# Studying a Two-Helix Minibinder on a Carboxymuconolactone Decarboxylase-like Domain

The target is a carboxymuconolactone decarboxylase-like domain-containing protein from Pseudomonadota. The binder is a 63-residue minibinder whose contacts come from two helices. Every structure and every outcome here is computed by a prediction model; none has been measured in the laboratory.

Target sequence: MSIDDQKAGEVIRREVMGTAHVDASLGNASDFDMPLQEAAMEHAWGGVWTRDGLERKTRSIVTVSMLIALQAHGELKGHVRGALNNGVSPEEIREIVMHAAAYCGYPAALSAMRVVREVVDTYAD

Starting design: SERRRRLLDALIDLEQFYRRQFKRAAGDYVDSGGTDEEALARFRYYYRRYRRASRLIRALEAA

Modelled complex:
Amino acid sequence: MSIDDQKAGEVIRREVMGTAHVDASLGNASDFDMPLQEAAMEHAWGGVWTRDGLERKTRSIVTVSMLIALQAHGELKGHVRGALNNGVSPEEIREIVMHAAAYCGYPAALSAMRVVREVVDTYAD
Amino acid sequence: SERRRRLLDALIDLEQFYRRQFKRAAGDYVDSGGTDEEALARFRYYYRRYRRASRLIRALEAA
């Protein structure tokens, strides 16, 4: 992986998550946490999201599902918006949470739904 | 077959060419501070072709 992969990853990240979101994330990053931001852009965005084997919409569905299971609500908020940007409908996001309830339990799914609903209710796309 | 192998090699070369081009375009766009719209257009053009070449390679390998 290389700086070229990092820059390609940044472009992909902006297309998926939105330029305003990425600007805020990078603008808030300090020297302490910037290396993690750079690694994510190089390896996740540049290395994984560029692969052809799954469409962007499908990758967003997978990512949201994993974040629900991990209860990673900060990242979940951003990726629910990214899923909407990639053409996942609010109805499909609801179905993802319903599915997660069956496999991750209702406390986790109800907690995730609060985050999901906030994003869906405020989405202006 | 040898013909299948030659086609696969050509697609791999094409895939790598598109990869280099979209990475160069991404670099141009990032280096401009996100203002070089022509670079973004080149990124999208070559990125789509890169993905198409990858799909064809996988389809040929599965056949």
């Amino acid at each position: 992986m290389s700086i070229d992969d990092q820059k390609a990853g940044e472009v992909i990240r902006r297309e998926v998550m939105g330029t305003a979101h990425v600007d805020a994330s990078l603008g808030n990053a300090s020297d302490f946490d910037m290396p993690l931001q750079e690694a994510a852009m190089e390896h996740a965005w540049g290395g994984v999201w560029t692969r052809d084997g799954l469409e962007r919409k499908t990758r967003s569905i997978v990512t949201v599902s994993m974040l629900i299971a991990l209860q990673a609500h900060g990242e979940l908020k951003g990726h629910v918006r990214g899923a909407l940007n990639n053409g996942v409908s609010p109805e499909e996001i609801r179905e993802i949470v319903m599915h997660a309830a069956a496999y991750c339990g209702y406390p986790a799914a109800l907690s995730a739904m609060r985050v999901v609903r906030e994003v869906v209710d405020t989405y202006a796309d | 077959s040898e013909r299948r192998r030659r086609l696969l090699d050509a697609l791999i070369d094409l895939e790598q060419f598109y990869r280099r081009q979209f990475k160069r375009a991404a670099g141009d766009y990032v280096d401009s501070g996100g203002t070089d719209e022509e670079a973004l257009a080149r990124f999208r053009y070559y990125y789509r072709r890169y993905r198409r070449a990858s799909r064809l390679i996988r389809a040929l390998e599965a056949a």

In the starting model, helix 1 of the binder lies along the target's first helical stretch. Binder Phe22 and Ala26 pack on target Ala8, Val30 packs on target Lys7 and Glu10, and Arg19 and Lys23 form salt bridges with target Asp5. On helix 2, binder Phe43 packs on target Val11 and Ile12, Arg44 pairs with target Glu15, and Tyr47 sits over target Ile12 and Thr50. Further along, binder Arg51, Arg55 and Arg58 gather around target Asp52. This design is the first baseline.

## Trial 1: Y47H + R48A

Can the Y47H + R48A variant out-bind the baseline, with both substitutions on helix 2? Yes, it is predicted to bind better, and it becomes the new baseline. Tyr47 packs on target Ile12 and Thr50 and hydrogen-bonds to the backbone of target Trp49. His47 keeps only the Thr50 packing and bonds to that residue's backbone instead. Position 48 has no steady contact before or after. Elsewhere, binder Phe22 gains target Thr50 and Phe43 gains target Ala8, while binder Arg51 loses its polar links to target Asp52, Leu54 and Glu55. The added packing may outweigh those losses, but the pair can't be separated.

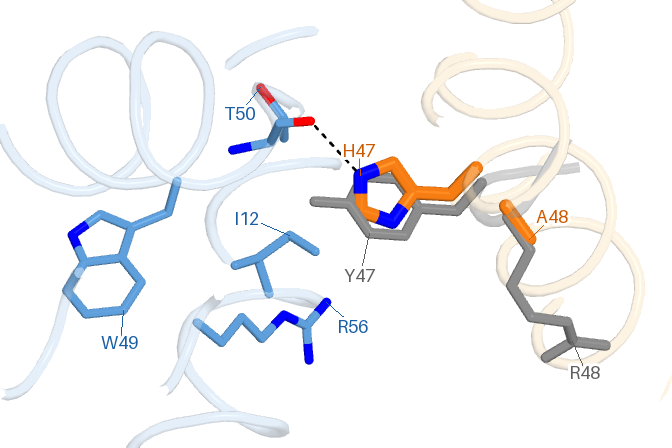
Y47H + R48A, with the old side chains in gray, the new ones in orange and target residues Ile12, Trp49, Thr50 and Arg56 in blue. In every panel, a dashed line is a polar contact in that particular model; some don't hold up in repeat predictions, and the text doesn't count them.

## Trial 2: A26L

If A26L were adopted on helix 1, would it be worth keeping for binding? No, predicted binding declines sharply, and the baseline stands. Ala26 is a small residue resting against target Ala8. With leucine there, the model no longer settles on a reliable placement for the binder, so there are no new contacts to read. A likely reason is size: leucine is much bulkier than alanine, and this spot may have little room to spare.

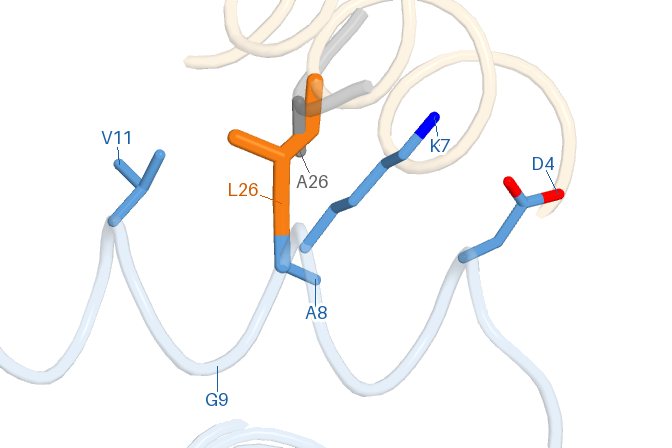
A26L, shown with target residues Asp4, Lys7, Ala8, Gly9 and Val11.

## Trial 3: Y29M

Should you expect Y29M, also on helix 1, to boost binding? No, expect a decline, according to the prediction; the baseline keeps Tyr29. The contacts point the other way. Tyr29 makes only slight contact with target Val11, whereas Met29 packs against it properly, as a greasy side chain might. The contacts therefore don't explain this result, and a fuller local contact is no guarantee of a better design.

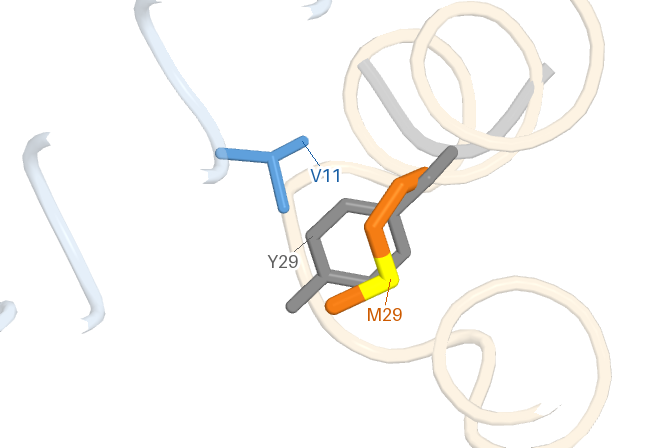
Y29M, shown with target residue Val11.

## Trial 4: V30L

Does V30L, one helical turn after Ala26, reduce the binder's affinity for the target? No, it is predicted to raise it, and by a large margin, so Leu30 joins the baseline. Val30 packs on target Lys7 and Glu10. Leu30 keeps both and adds target Val11, and the neighboring binder Ala26 now packs on Val11 too. The probable reason is that leucine's larger nonpolar side chain covers more of this partly greasy surface.

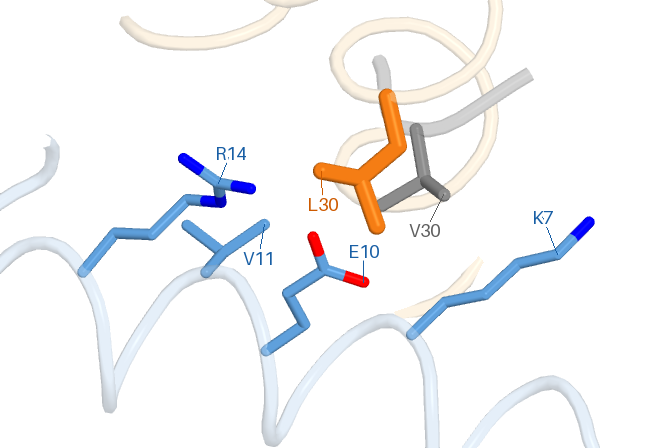
V30L, shown with target residues Lys7, Glu10, Val11 and Arg14.

## Trial 5: A26G + D28R

Does A26G + D28R undermine what the baseline already does well against the target? Yes, the model predicts weaker binding, and neither substitution is carried forward. Ala26 packs on target Ala8 and Val11; Gly26 loses the first and only grazes the second. Residue 28 has no steady target contact as either aspartate or arginine. Glycine's missing side chain plausibly accounts for the lost packing, though the paired test can't assign the decline to it alone.

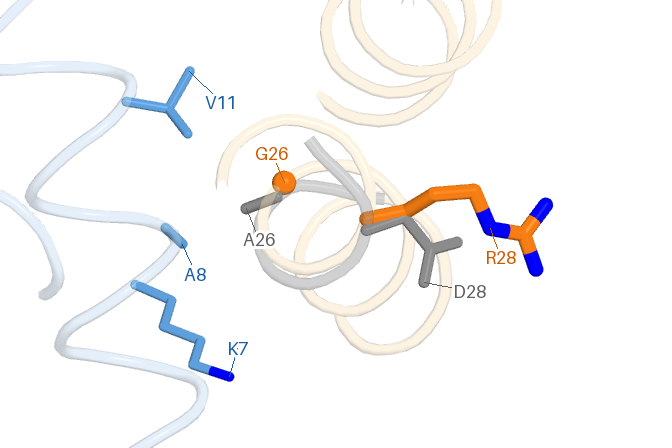
A26G + D28R, shown with target residues Lys7, Ala8 and Val11.

## Trial 6: Y50N

Does the binder bind the target better with Y50N on helix 2? No, far worse, by prediction, and Tyr50 stays. Tyr50 itself makes only light contact with target Thr50, and Asn50 makes none. The larger changes lie elsewhere: binder Arg19 loses its salt bridge with target Asp5, Phe22 loses Thr50, and Lys23 no longer packs on Asp5. New contacts from binder Ser54 and Arg55 to target Asp52 don't make up for this. Tyrosine's bulk may help hold the binder in position, since asparagine is much smaller.

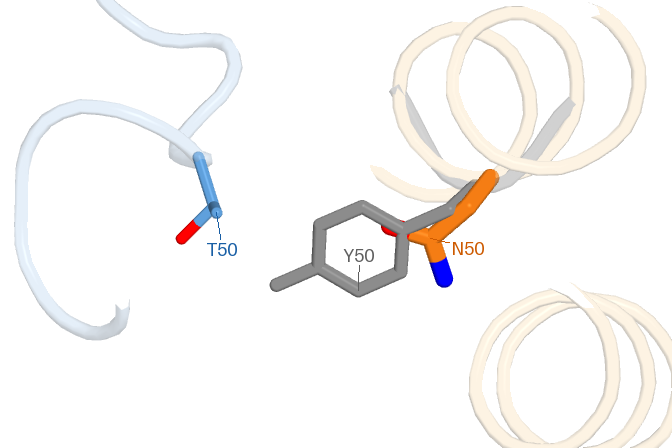
Y50N, shown with target residue Thr50.

## Trial 7: L30V + H47F

Can the L30V + H47F variant, which restores the original valine at position 30, out-bind the baseline? No, it is predicted to fall short, so Leu30 and His47 remain. Val30 gives up target Val11. Phe47 packs on target Ile12 and Thr50 but loses histidine's hydrogen bond to the Thr50 backbone, as expected of a side chain with no polar group. Binder Phe43 also loses target Ala8, while binder Arg51 regains a salt bridge with target Glu55. The two substitutions share the blame.

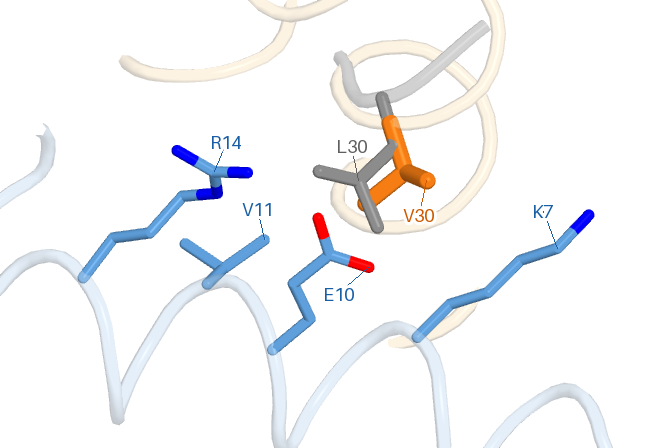
L30V from this pair, shown with target residues Lys7, Glu10, Val11 and Arg14.

## Trial 8: D28R + L30V

If D28R + L30V were adopted, would it be worth keeping for binding? No, predicted binding declines, and the baseline is unchanged. Arg28, like Asp28, finds no steady partner on the target. Val30 again holds target Lys7 and Glu10 without Val11, and binder Ala26 loses Val11 as well. Valine's smaller side chain probably explains the lost contact, which mirrors the gain seen with V30L, but a contribution from Arg28 can't be excluded.

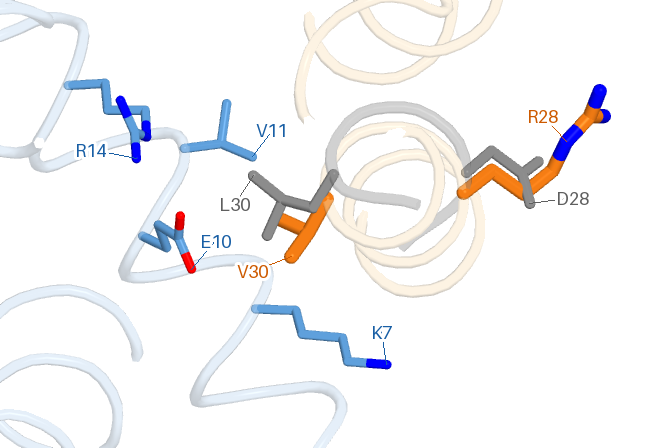
L30V + D28R, shown with target residues Lys7, Glu10, Val11 and Arg14.

## Trial 9: A59E

Should you expect A59E, near the end of helix 2, to boost binding? No, expect essentially no change, the model suggests; the baseline keeps Ala59. Neither alanine nor glutamate has a steady target contact here. A new negative charge with no partner within reach would plausibly matter little.

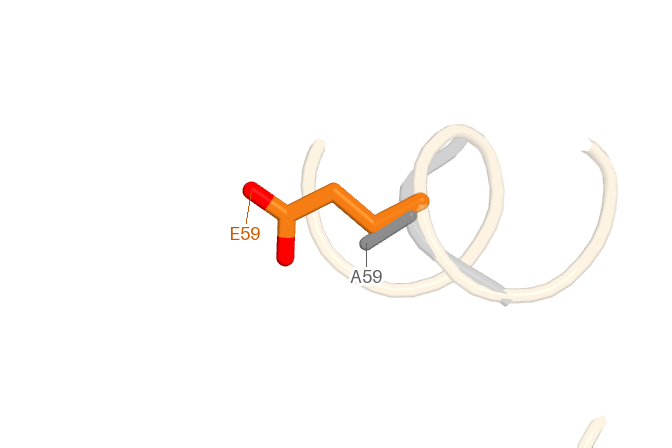
A59E, where no target residue is close enough to be drawn.

## Trial 10: A10F + Y50R

Does A10F + Y50R reduce the binder's affinity for the target? Yes, it is predicted to reduce it, and both substitutions are dropped. Position 10 on helix 1 has no steady target contact with either residue. Arg50 gains a hydrogen bond to the backbone of target Thr50, and binder Arg51 gains a salt bridge with target Glu55. Against that, binder Phe22 loses Thr50, Lys23 loses its packing on target Asp5, and Arg55 loses its salt bridge with target Asp52. The losses seem to outweigh the gains, without showing which substitution causes them.

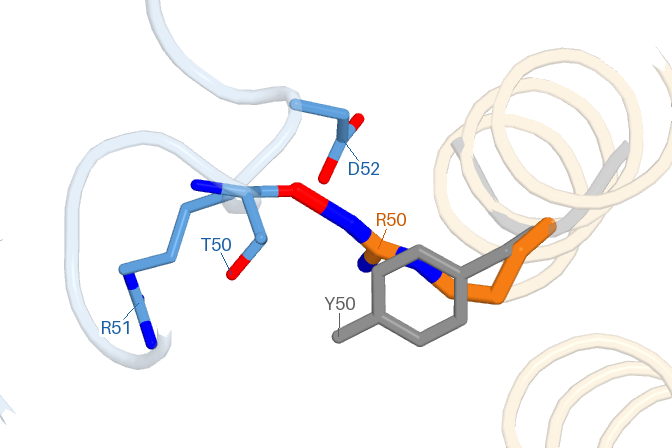
Y50R from this pair, shown with target residues Thr50, Arg51 and Asp52.

## Trial 11: A26Q + F43M

Does A26Q + F43M undermine what the baseline already does well against the target? Yes, severely, in the prediction, and the baseline stays put. Ala26 packs on target Ala8 and Val11, while Phe43 on helix 2 packs on those two and Ile12. With both replaced, no trustworthy bound arrangement emerges. Glutamine brings a larger, polar side chain to a greasy spot, and methionine removes an aromatic ring; either could contribute.

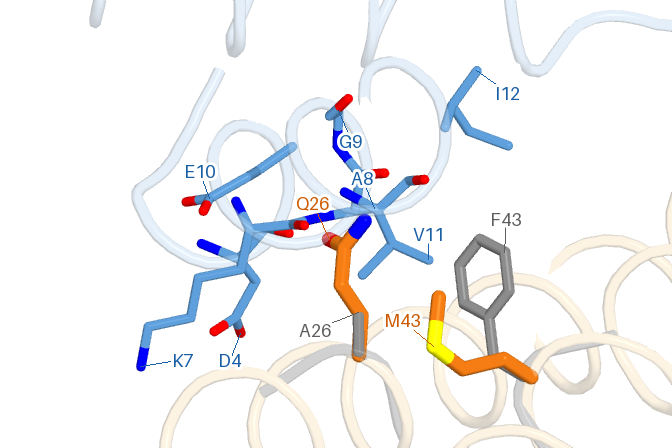
F43M + A26Q, laid onto the earlier design's pose, with target residues Asp4, Lys7, Ala8, Gly9, Glu10, Val11 and Ile12.

## Trial 12: R58Y

Does the binder bind the target better with R58Y, toward the end of helix 2? No, worse, according to the model, and Arg58 is retained. Arg58 forms a salt bridge with target Asp52, and Tyr58 has no steady contact at all. The inference is simple: tyrosine carries no positive charge to pair with the aspartate.

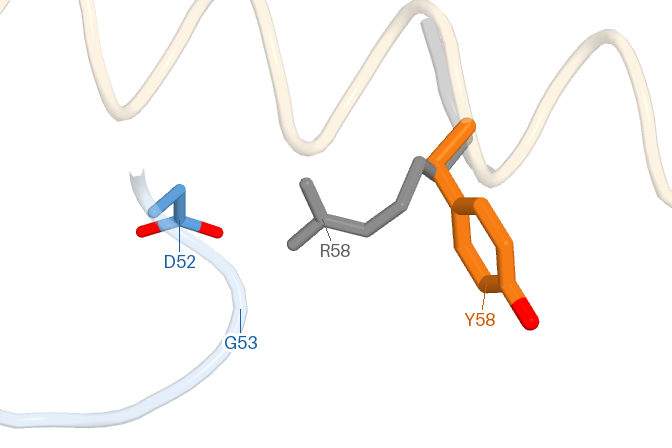
R58Y, shown with target residues Asp52 and Gly53.

## Trial 13: F22L

Can the F22L variant out-bind the baseline? No, the prediction is roughly a tie, so Phe22 stays. Phe22 packs on target Ala8 and Thr50; the smaller Leu22 keeps just a light touch on Ala8. Meanwhile, binder Arg19 gains hydrogen bonds to target Thr50 and to the backbone of target Gly46. Those new polar contacts may offset the lost packing.

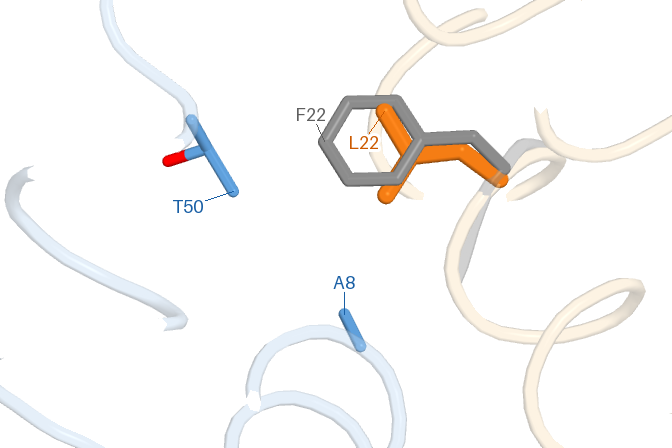
F22L, shown with target residues Ala8 and Thr50.

## Trial 14: R44K

If R44K were adopted on helix 2, would it be worth keeping for binding? No, binding is predicted to decline, and Arg44 remains in the baseline. Arg44 makes a salt bridge with target Glu15, while Lys44 merely skims that residue. Both side chains are positive, so charge alone doesn't seem to be enough; arginine's longer reach may be what matters.

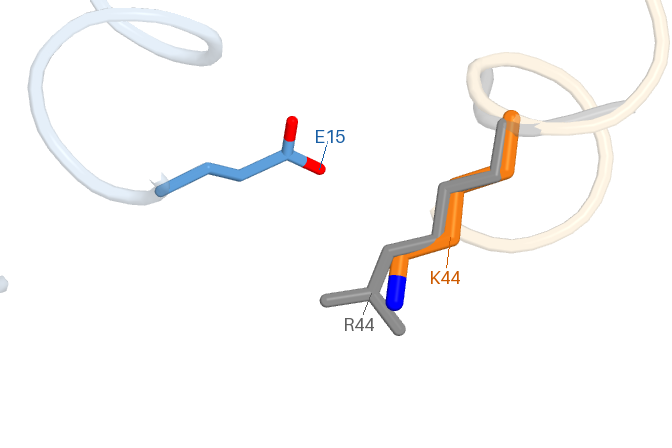
R44K, shown with target residue Glu15.

## Trial 15: R55N

Should you expect R55N, on helix 2, to boost binding? No, expect a steep decline, the model says; the baseline holds on to Arg55. Arg55 both packs on target Asp52 and forms a salt bridge with it. Asn55 retains only a faint contact, and binder Phe22 loses target Thr50. Asparagine is shorter and uncharged, which likely explains the missing salt bridge.

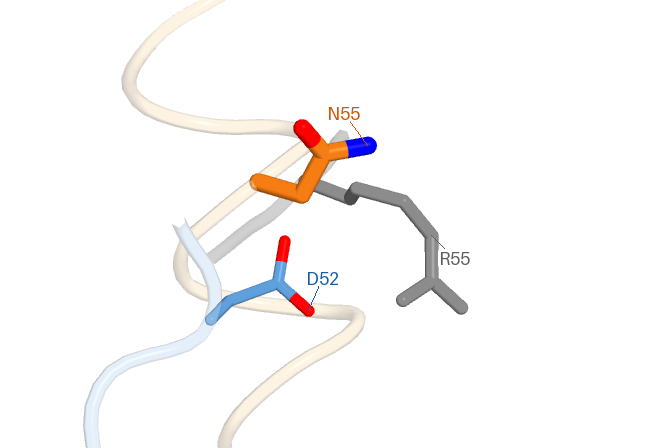
R55N, shown with target residue Asp52.

## Trial 16: F22G + R44Q

Does F22G + R44Q reduce the binder's affinity for the target? Yes, drastically, by prediction, and neither substitution is kept. Phe22 supplies packing on target Ala8 and Thr50, and Arg44 supplies the salt bridge with target Glu15. With both gone, the binder has no dependable modelled placement. Glycine offers no side chain to pack and glutamine no charge to pair, but their separate effects remain unknown.

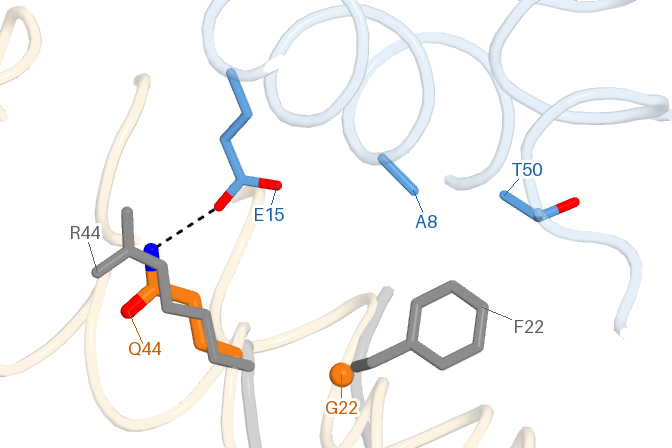
F22G + R44Q, shown with target residues Ala8, Glu15 and Thr50.

## Trial 17: F22Y + G34I

Does F22Y + G34I undermine what the baseline already does well against the target? No, it builds on it: binding is predicted to improve, and both substitutions enter the baseline. Tyr22 keeps phenylalanine's packing on target Ala8 and Thr50. In the loop, Gly34 touches nothing steadily, whereas Ile34 packs on target Arg14. Binder Tyr29 also now packs on target Val11. The side chain gained at position 34 may well help, though the pair leaves credit undivided.

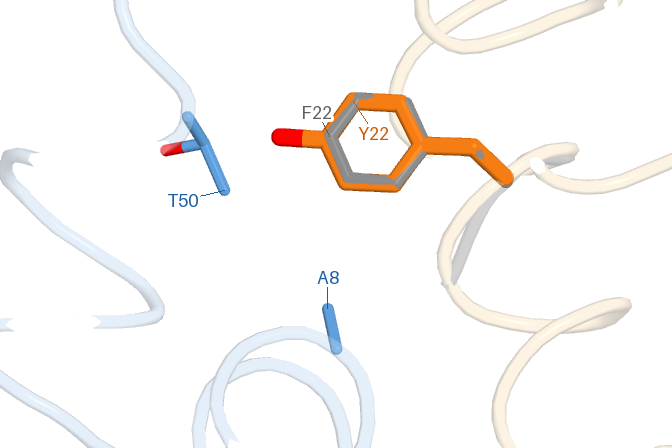
F22Y from this pair, shown with target residues Ala8 and Thr50.

## Trial 18: I34W + R58Y

Does the binder bind the target better with I34W + R58Y? No, far worse, in the model's estimate, and the baseline is left as it was. Trp34 packs on target Glu10, Val11 and Arg14, more than Ile34 manages. Yet binder Ala26 and Leu30 both lose Val11, and Tyr58 again lacks arginine's contacts with target Asp52. The bulky tryptophan may displace its neighbors, but its share of the decline is uncertain.

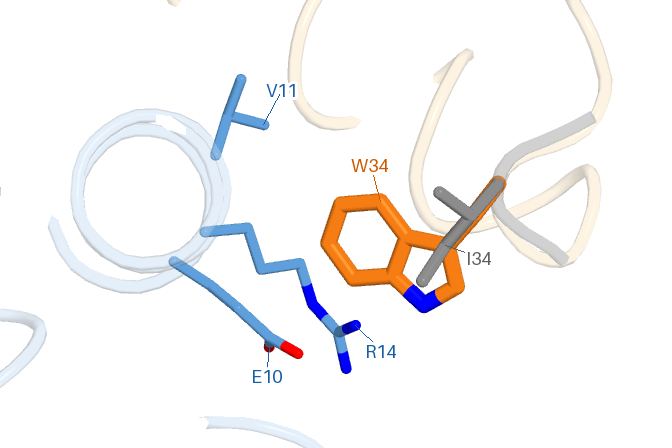
I34W from this pair, shown with target residues Glu10, Val11 and Arg14.

## The final design

The best design overall is the Trial 17 variant, which carries Y47H, R48A, V30L, F22Y and G34I. It is predicted to bind far better than the starting design.

Final design: SERRRRLLDALIDLEQFYRRQYKRAAGDYLDSGITDEEALARFRYYHARYRRASRLIRALEAA

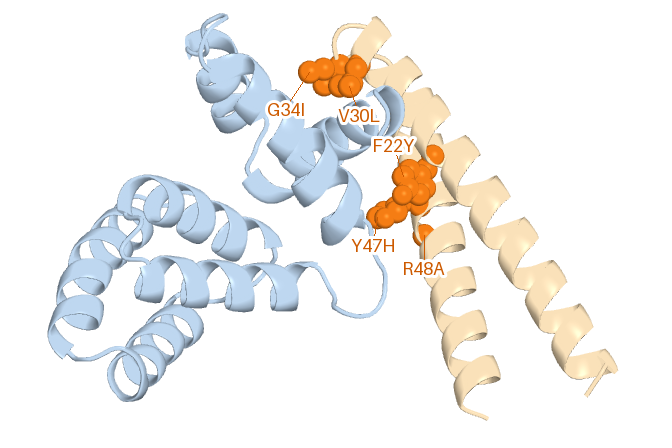
The whole final complex, with the target in pale blue, the binder in pale orange and the side chains that differ from the start as orange spheres.

## What this target wants from a binder

The predictions favor a greasy helix 1 face against target Ala8 and Val11. Position 30 wants leucine rather than valine. Position 26 favors alanine: leucine fails there alone, and glycine and glutamine fail in pairs. Position 22 accepts phenylalanine, tyrosine or leucine, while glycine appears only in a failed pair. Phe43 looks valuable, though methionine was never tested there alone.

Around this core, the predictions favor positive charge facing the target's acids. Arg44 suits Glu15 better than lysine does, and Arg55 and Arg58 suit Asp52. Arg19 and Lys23 pair with Asp5 in the final model, but neither was substituted.

Tyrosine is favored at positions 29 and 50, even though its direct contacts don't fully explain why. His47 and Ile34 belong to successful pairs, so their individual value is unproven. Avoid crowding position 26, trimming the arginines that meet acids, or judging a substitution by its own new contacts alone: Met29 and Trp34 both gained packing in variants predicted to be worse.